Stepwise design of a minibinder against a YCII-related protein

The target is a YCII-related domain-containing protein.

Target sequence: MNKYLVIYHAPVSAVKAMASATDEEKAAAMQPWFAWKEEMGEHLLDMGSPLFGGLKLNDNGTAVASQKEVTGYSMIQAASYDQAKELLIGHPHLRNGACEIEVHEAISM

Starting binder: SEEEEEIVRRLRSILNLFNEEERKIVRESLKELKRAPEKDLQEVLVRVFRSASGFSEEMQIYFFFLLFDIVMALLNKSIISRLIEYLESQ

Modelled complex:
């Protein structure tokens, strides 16, 4: 099994749309994520966390706001990139067409 | 566990973003989630989001992600209790 970092991207507009959703819509939005968590079983190493206020660091020691629109992460395990991709098909984050997922192997050292 | 400690640290950092009035609402919401049977989770979440309807757009986003993390931690009662204790110590 190989480990993969899953990076969630969402534009500010998608995040704001979630904040303006009805109370019922907000509550319902969590169920598809919970269902995905259950489907992953042992493939899910770390559900991760939302990420806010990211910084881009430069070589002179200054920092600016990140423009990469990173909003969360998870860690998964799979036999290959192909399997990692299959495990992410139909992921709830991708239901919004403006949202994206990246997956990167974390090489064991 | 080390995983629970890390989750609690992250959630405390989110709690620090709320002002005194907002923390009162958050504290009562956490108490309701702690008491709730899992079968009632959707109804409890609707009531909890409704109680925060006066929050700014930014604070509603933070509140959503706080609750998201708690739900994904399977409503871990130890984590919820530790957050309530943290808020009461303020």
């Amino acid at each position: 099994m190989n480990k993969y970092l899953v990076i969630y991207h969402a534009p500010v507009s998608a995040v704001k749309a979630m904040a303006s959703a009805t109370d019922e819509e907000k509550a319902a939005a969590m169920q598809p994520w919970f269902a995905w968590k259950e489907e992953m079983g042992e493939h899910l190493l770390d559900m991760g966390s939302p990420l806010f206020g990211g910084l881009k660091l430069n070589d002179n020691g200054t920092a600016v706001a990140s423009q990469k629109e990173v909003t969360g992460y998870s860690m998964i395990q799979a036999a290959s990139y192909d399997q990692a991709k299959e495990l992410l098909i139909g992921h709830p984050h991708l239901r919004n067409g403006a949202c994206e997922i990246e997956v990167h192997e974390a090489i064991s050292m | 566990s080390e995983e629970e400690e890390e989750i609690v640290r992250r959630l405390r950092s989110i709690l620090n973003l709320f002002n005194e009035e907002e923390r009162k609402i958050v504290r009562e919401s956490l108490k309701e989630l702690k008491r709730a049977p899992e079968k009632d989770l959707q109804e409890v979440l609707v009531r909890v989001f409704r109680s925060a309807s006066g929050f700014s757009e930014e604070m509603q986003i933070y509140f959503f992600f706080l609750l998201f993390d708690i739900v994904m931690a399977l409503l871990n009662k130890s984590i919820i209790s530790r957050l309530i204790e943290y808020l009461e110590s303020q």

Every structure and every verdict on binding here is a prediction, not a measurement.

The first step, I25V+D69I, is favored by the calculation over the starting design and becomes the baseline, the design that further swaps build on. Binder position 25 stays off the target, while position 69 trades a charge for a hydrocarbon near target Pro50, which may suit that nonpolar ring. Binder Arg10 also shifts its hydrogen bonding from target Ser49 to Tyr73 and the Gly48 backbone. Neither swap can be credited alone.

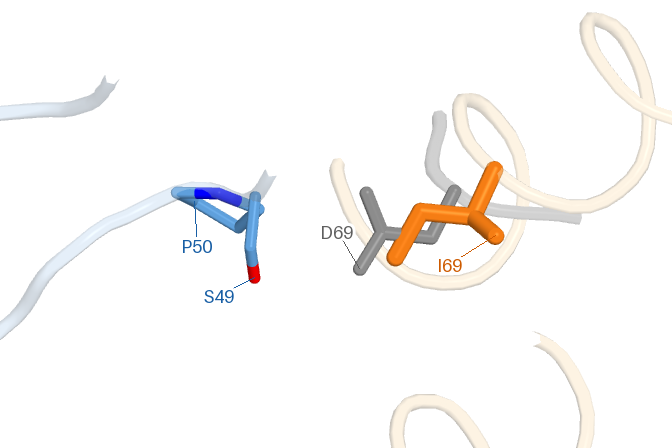
D69I near target Ser49 and Pro50, with the old side chain gray, the new one orange and target residues blue. The close-ups each come from a single predicted structure, whose polar contacts are dashed; some don't hold up in repeat predictions, and the text doesn't count them.

With R10N+L15I+Y62L, the modelled interaction gets much weaker, and the baseline stands. Binder Arg10 forms a salt bridge with target Asp46 besides its hydrogen bonds, whereas the short, neutral asparagine only grazes Ser49. That loss probably contributes, since binder position 15 has no lasting contact and position 62 still meets target Phe52.

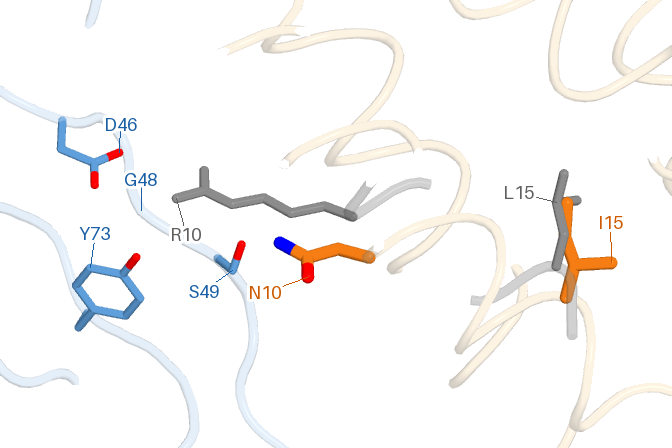
R10N+L15I, with target Asp46, Gly48, Ser49 and Tyr73.

Y62L alone is predicted to be harmful and is dropped. Leucine rests against target Phe52 as tyrosine does, though perhaps less snugly without an aromatic ring. Elsewhere, binder Arg10 stops packing against target Gly48, and binder Arg50 loses its salt bridge to Glu24.

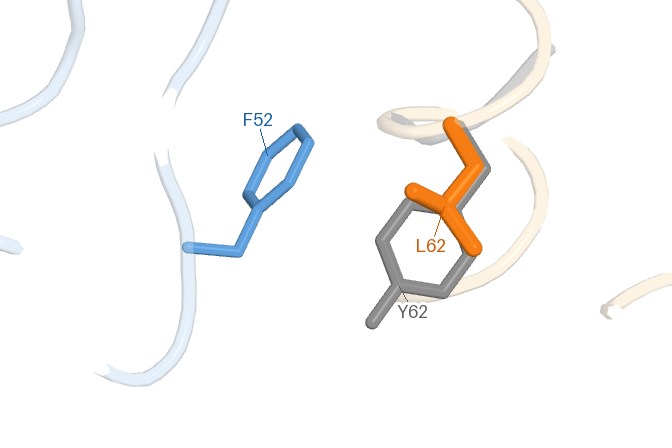
Y62L beside target Phe52.

F49N+E57I+F64L is strongly disfavored and is not kept. Binder Phe49 lies across target Asp23, Lys26, Ala27 and Met30, but asparagine misses the nonpolar Ala27 and Met30. Leucine at 64 gives up target Ala29, and isoleucine at 57 leaves Lys16. Removing both rings plausibly uncovers much of this target helix.

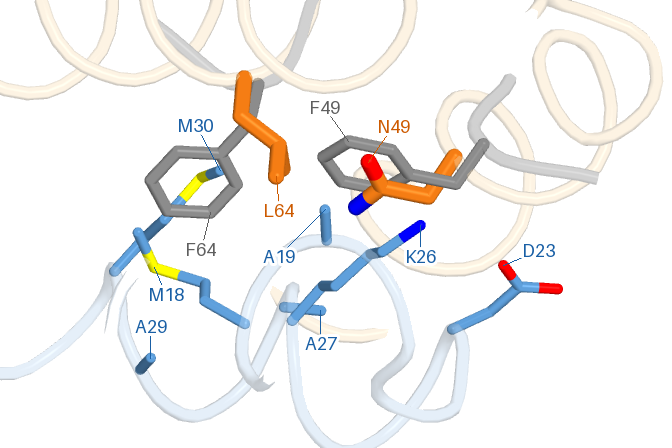
F49N+F64L, with target residues including Lys26, Ala27, Ala29 and Met30.

F65G is predicted to be helpful and joins the baseline. Phenylalanine contacts target Met18, Pro50 and Phe52, while glycine only brushes the latter pair, so the direct contacts do not explain the gain. Binder Ile14 now reaches Phe52, however, suggesting that the ring obstructs a better fit.

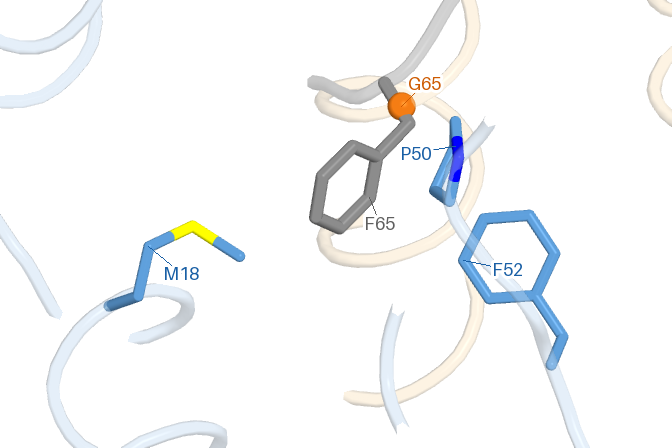
F65G near target Met18, Pro50 and Phe52.

R10N by itself is expected to give a weaker binder, so arginine stays. Asparagine holds no lasting contact, and the links to target Asp46, Gly48 and Tyr73 vanish. It appears too short to reach this patch.

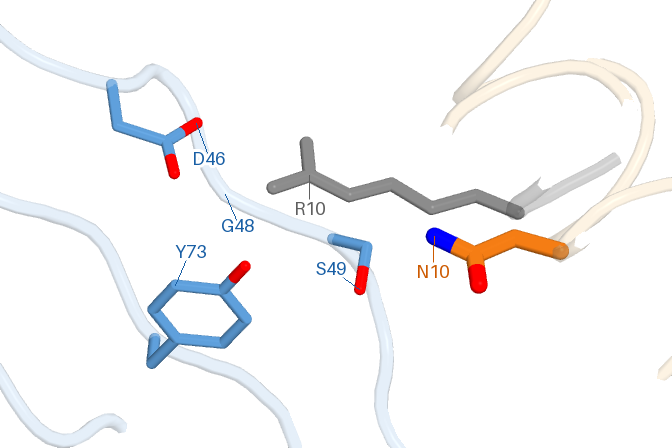
R10N, with target Asp46, Gly48, Ser49 and Tyr73.

The calculation strongly disfavors R10N+Q42H+Y62F, which is discarded. Binder His42 adds a hydrogen bond to target Glu24 and packing against Ala28, and binder Phe62 still meets Phe52. These evidently cannot offset the losses, which include the binder's Arg10 network and its Arg50 salt bridge to Glu24.

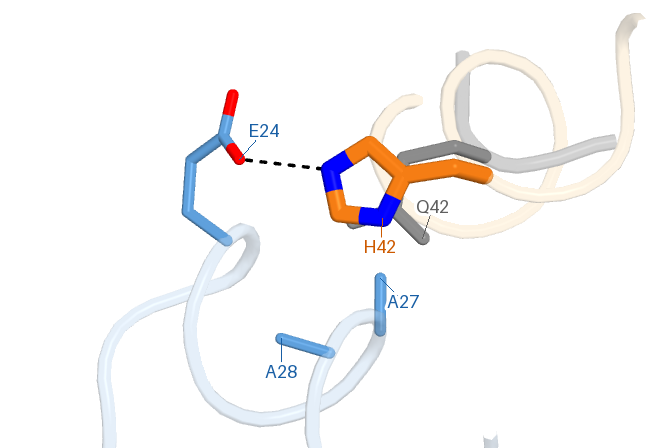
Q42H beside target Glu24, Ala27 and Ala28.

E6R is predicted to be harmless but brings no clear gain, and it is not adopted. Glutamate has no stable partner on the target, whereas arginine forms a salt bridge with Asp46. The new pair may add little because binder Arg10 already engages that charge.

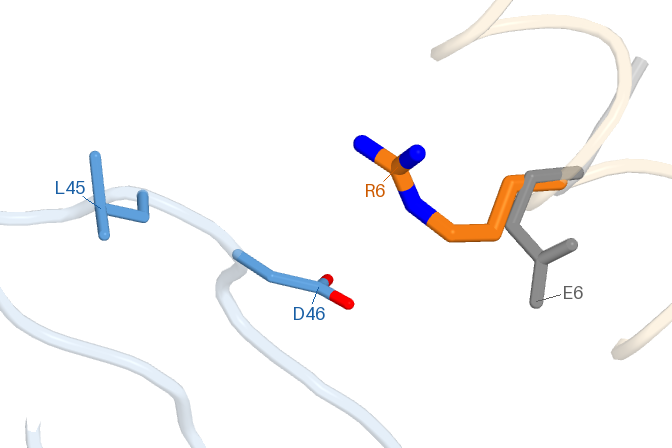
E6R near target Leu45 and Asp46.

I14L+V71P+L74M makes the modelled interaction far weaker and is rejected. Binder Leu14 loosens the contact with target Phe52, position 71 moves from target Met30 to Phe34, and position 74 loses Phe34. Proline lacks the backbone hydrogen a helix needs, so local distortion could explain why neighboring binder Met72 also leaves target Trp33 and Phe34.

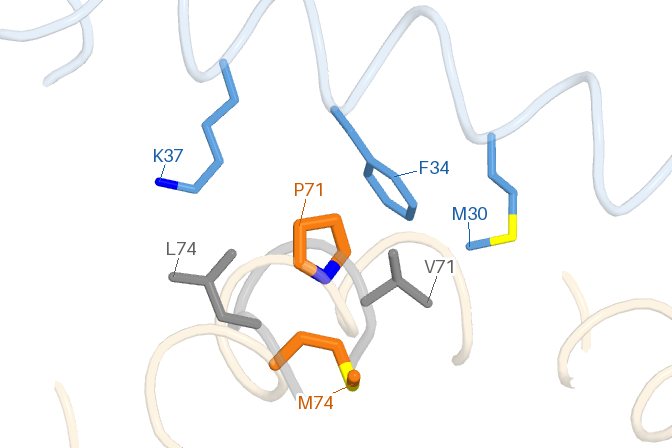
V71P+L74M, with target Met30, Phe34 and Lys37.

R23K leaves the prediction about the same, and the baseline is unchanged. Both side chains are positive, and neither makes sustained contact with the target from the binder's second helix.

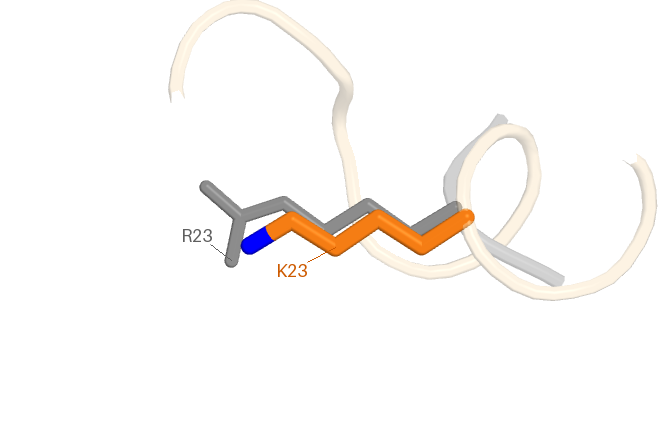
R23K, with no target residue close enough to draw.

L11S+Y62L+L74D is expected to give a stronger binder, and all three swaps are carried forward. Binder position 74 exchanges packing against target Phe34 for a salt bridge with Lys37, despite the like charge of nearby target Glu38. Binder Ser11 stays off the target, and Leu62 keeps the contact with target Phe52. Since Y62L alone is disfavored on an earlier baseline, the salt bridge is a plausible source of the gain, but nothing isolates it.

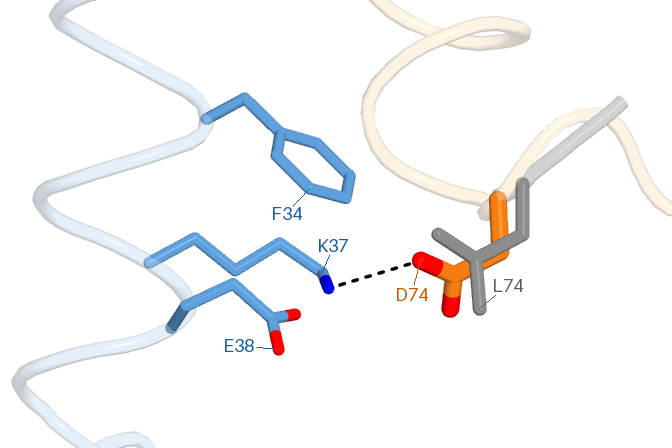
L74D beside target Phe34, Lys37 and Glu38.

F49L+I61F+F64E is predicted to be very harmful and is set aside. Binder Glu64 gains a salt bridge to target Lys26 but abandons Met18, Ala29 and Met30. Binder Leu49 also loses Met30, and Phe61 loses target Val15 and Ala19. A charge pair seems a poor substitute for so much nonpolar packing, especially as binder Gln60 stops hydrogen bonding to Lys26.

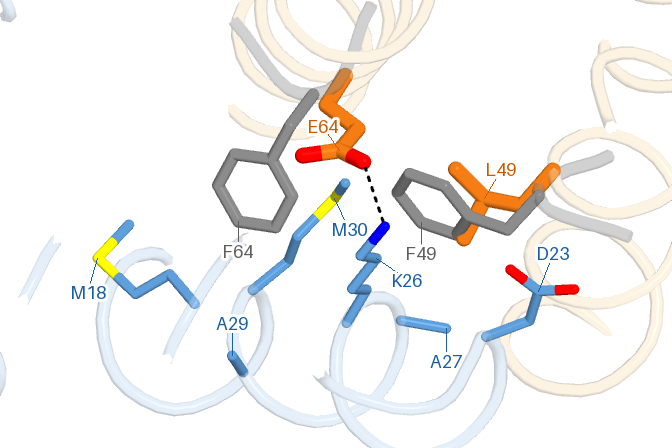
F49L+F64E, with target residues including Met18, Lys26, Ala29 and Met30.

Under F68L the modelled interaction gets weaker, so phenylalanine remains. The ring spans target Trp33 and Met47, whereas leucine touches Trp33 and Met30. Reaching Met47 may matter, though binder Ile14 and Met72 also lose target Phe52 and Phe34, respectively.

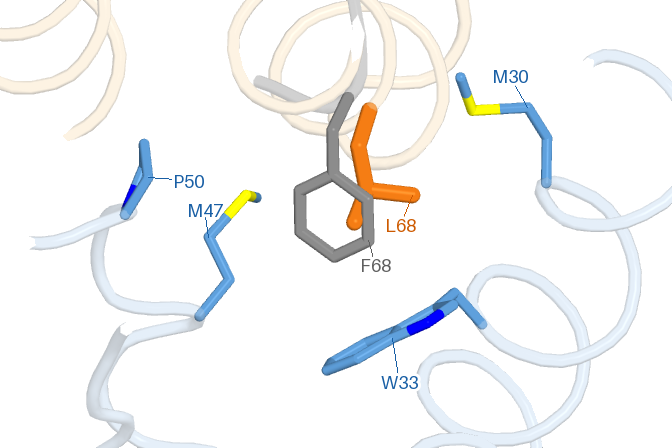
F68L among target Met30, Trp33, Met47 and Pro50.

Q42E+R50N+M72S is heavily disfavored and goes no further. Binder Met72 nestles among target Met30, Trp33, Phe34, Lys37 and Met47, while serine offers just a backbone hydrogen bond to Lys37. Position 42 loses its hydrogen bonding to the target backbone at Ala27 and Ala28, and position 50 its salt bridge to Asp23. Any of these losses could contribute.

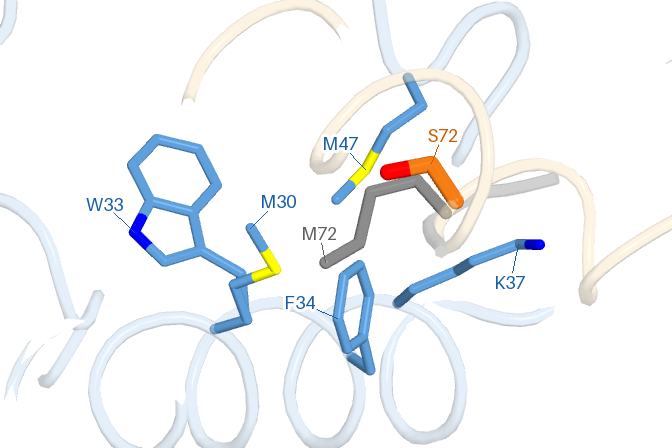
M72S, with target Met30, Trp33, Phe34, Lys37 and Met47.

E38K+G65F+I69Q is expected to bind more weakly, and the baseline holds. Binder position 38 has no persistent contact either way. The restored ring at 65 meets target Pro50 and Phe52, but binder Ile14 loses Phe52, consistent with the crowding proposed earlier. Glutamine at 69 also gives up isoleucine's packing against Pro50, so the ring may not be the only cause.

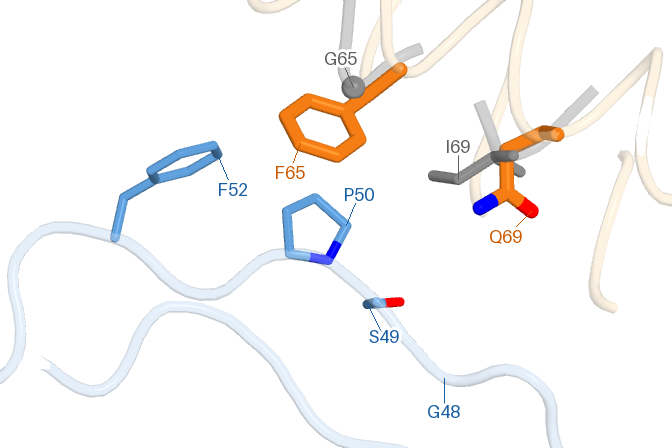
G65F+I69Q near target Gly48, Ser49, Pro50 and Phe52.

The calculation disfavors E57Y+F68L, and neither swap is kept. Binder Tyr57 retains target Lys16 and adds Ala19, while Leu68 again trades target Met47 for Met30. The tyrosine apparently cannot rescue a swap already predicted to be harmful alone.

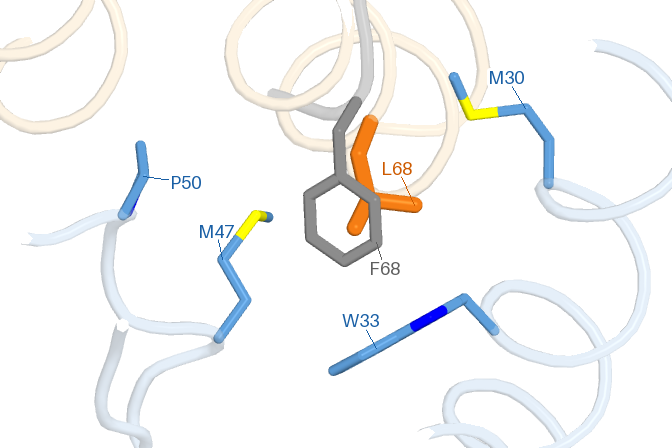
F68L, with target Met30, Trp33, Met47 and Pro50.

R10Y is predicted to be roughly neutral, and the baseline keeps arginine. Tyrosine gives up the links to target Asp46, Gly48 and Tyr73 but hydrogen bonds to the Pro50 backbone. Set beside R10N, this suggests that reaching the target loop with a hydrogen bonding group matters more than charge.

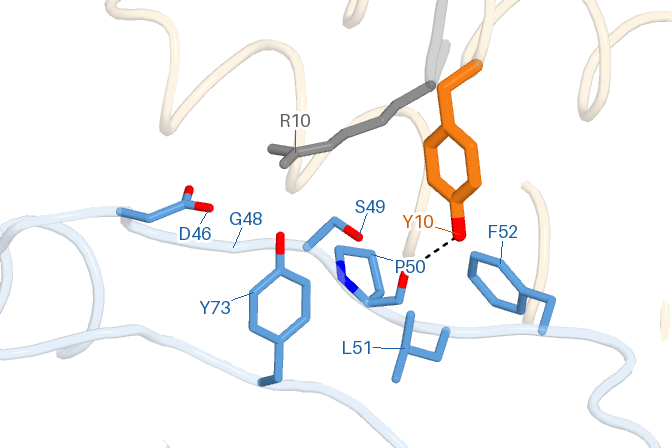
R10Y, with target residues including Asp46, Gly48, Pro50 and Tyr73.

With Q60G+D74L, the modelled interaction gets much weaker, and the pair is dropped. Glycine removes the binder's hydrogen bond to target Lys26 and may loosen its own helix. Leucine at 74 rests against target Phe34 and Lys37 but cannot form the salt bridge. Polar links to both lysines disappear together, so their shares cannot be separated.

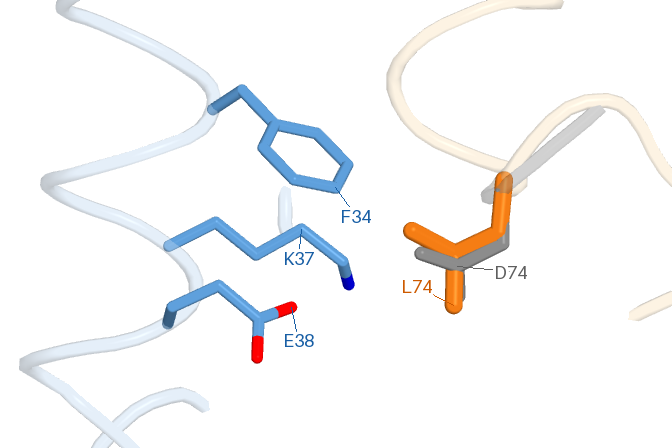
D74L beside target Phe34, Lys37 and Glu38.

Q42M+R50K makes little difference to the calculation and is not taken up. Binder Met42 replaces hydrogen bonding to the target backbone with packing against Ala27, Ala28 and Gln31. Binder Lys50 only skims target Asp23, where arginine forms a salt bridge. The effects may both be small, or they may cancel.

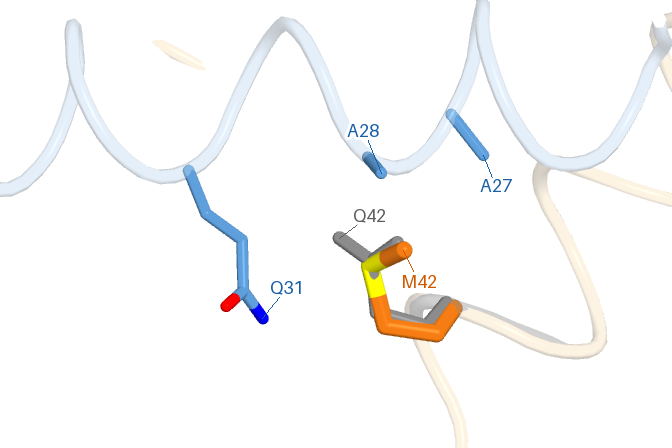
Q42M near target Ala27, Ala28 and Gln31.

The best design therefore carries L11S+I25V+Y62L+F65G+D69I+L74D. It is expected to be a far stronger binder than the start, and its interface is predicted with confidence.

Final binder: SEEEEEIVRRSRSILNLFNEEERKVVRESLKELKRAPEKDLQEVLVRVFRSASGFSEEMQILFFGLLFIIVMADLNKSIISRLIEYLESQ

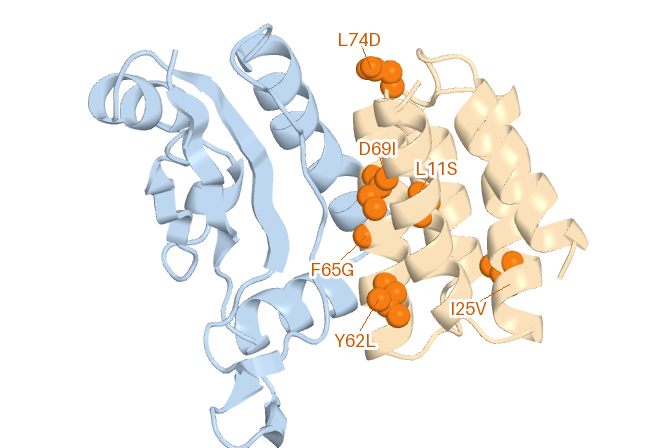
The whole final complex, with the target pale blue, the binder pale orange and side chains that differ from the start as orange spheres.

Against this target, the predictions favor a broad nonpolar center. Binder Phe49 and Phe64 cover the target helix around Lys26 and Met30, while binder Phe68 and Met72 meet target Trp33 and Met47. Variants with smaller or polar residues at these positions are all disfavored, although only position 68 is tested alone. Near target Pro50 and Phe52, the preference is for glycine over phenylalanine at binder position 65, apparently making room for Ile14, and probably for a nonpolar side chain at 69.

Around that center, the predictions favor a long hydrogen bonding side chain, arginine or tyrosine, at binder position 10. On evidence from combined swaps, they also favor binder Gln60 and Asp74 as partners for target Lys26 and Lys37. They argue against asparagine at 10, probably against proline in the binder helix at 71, and against trading the central aromatic packing for a salt bridge.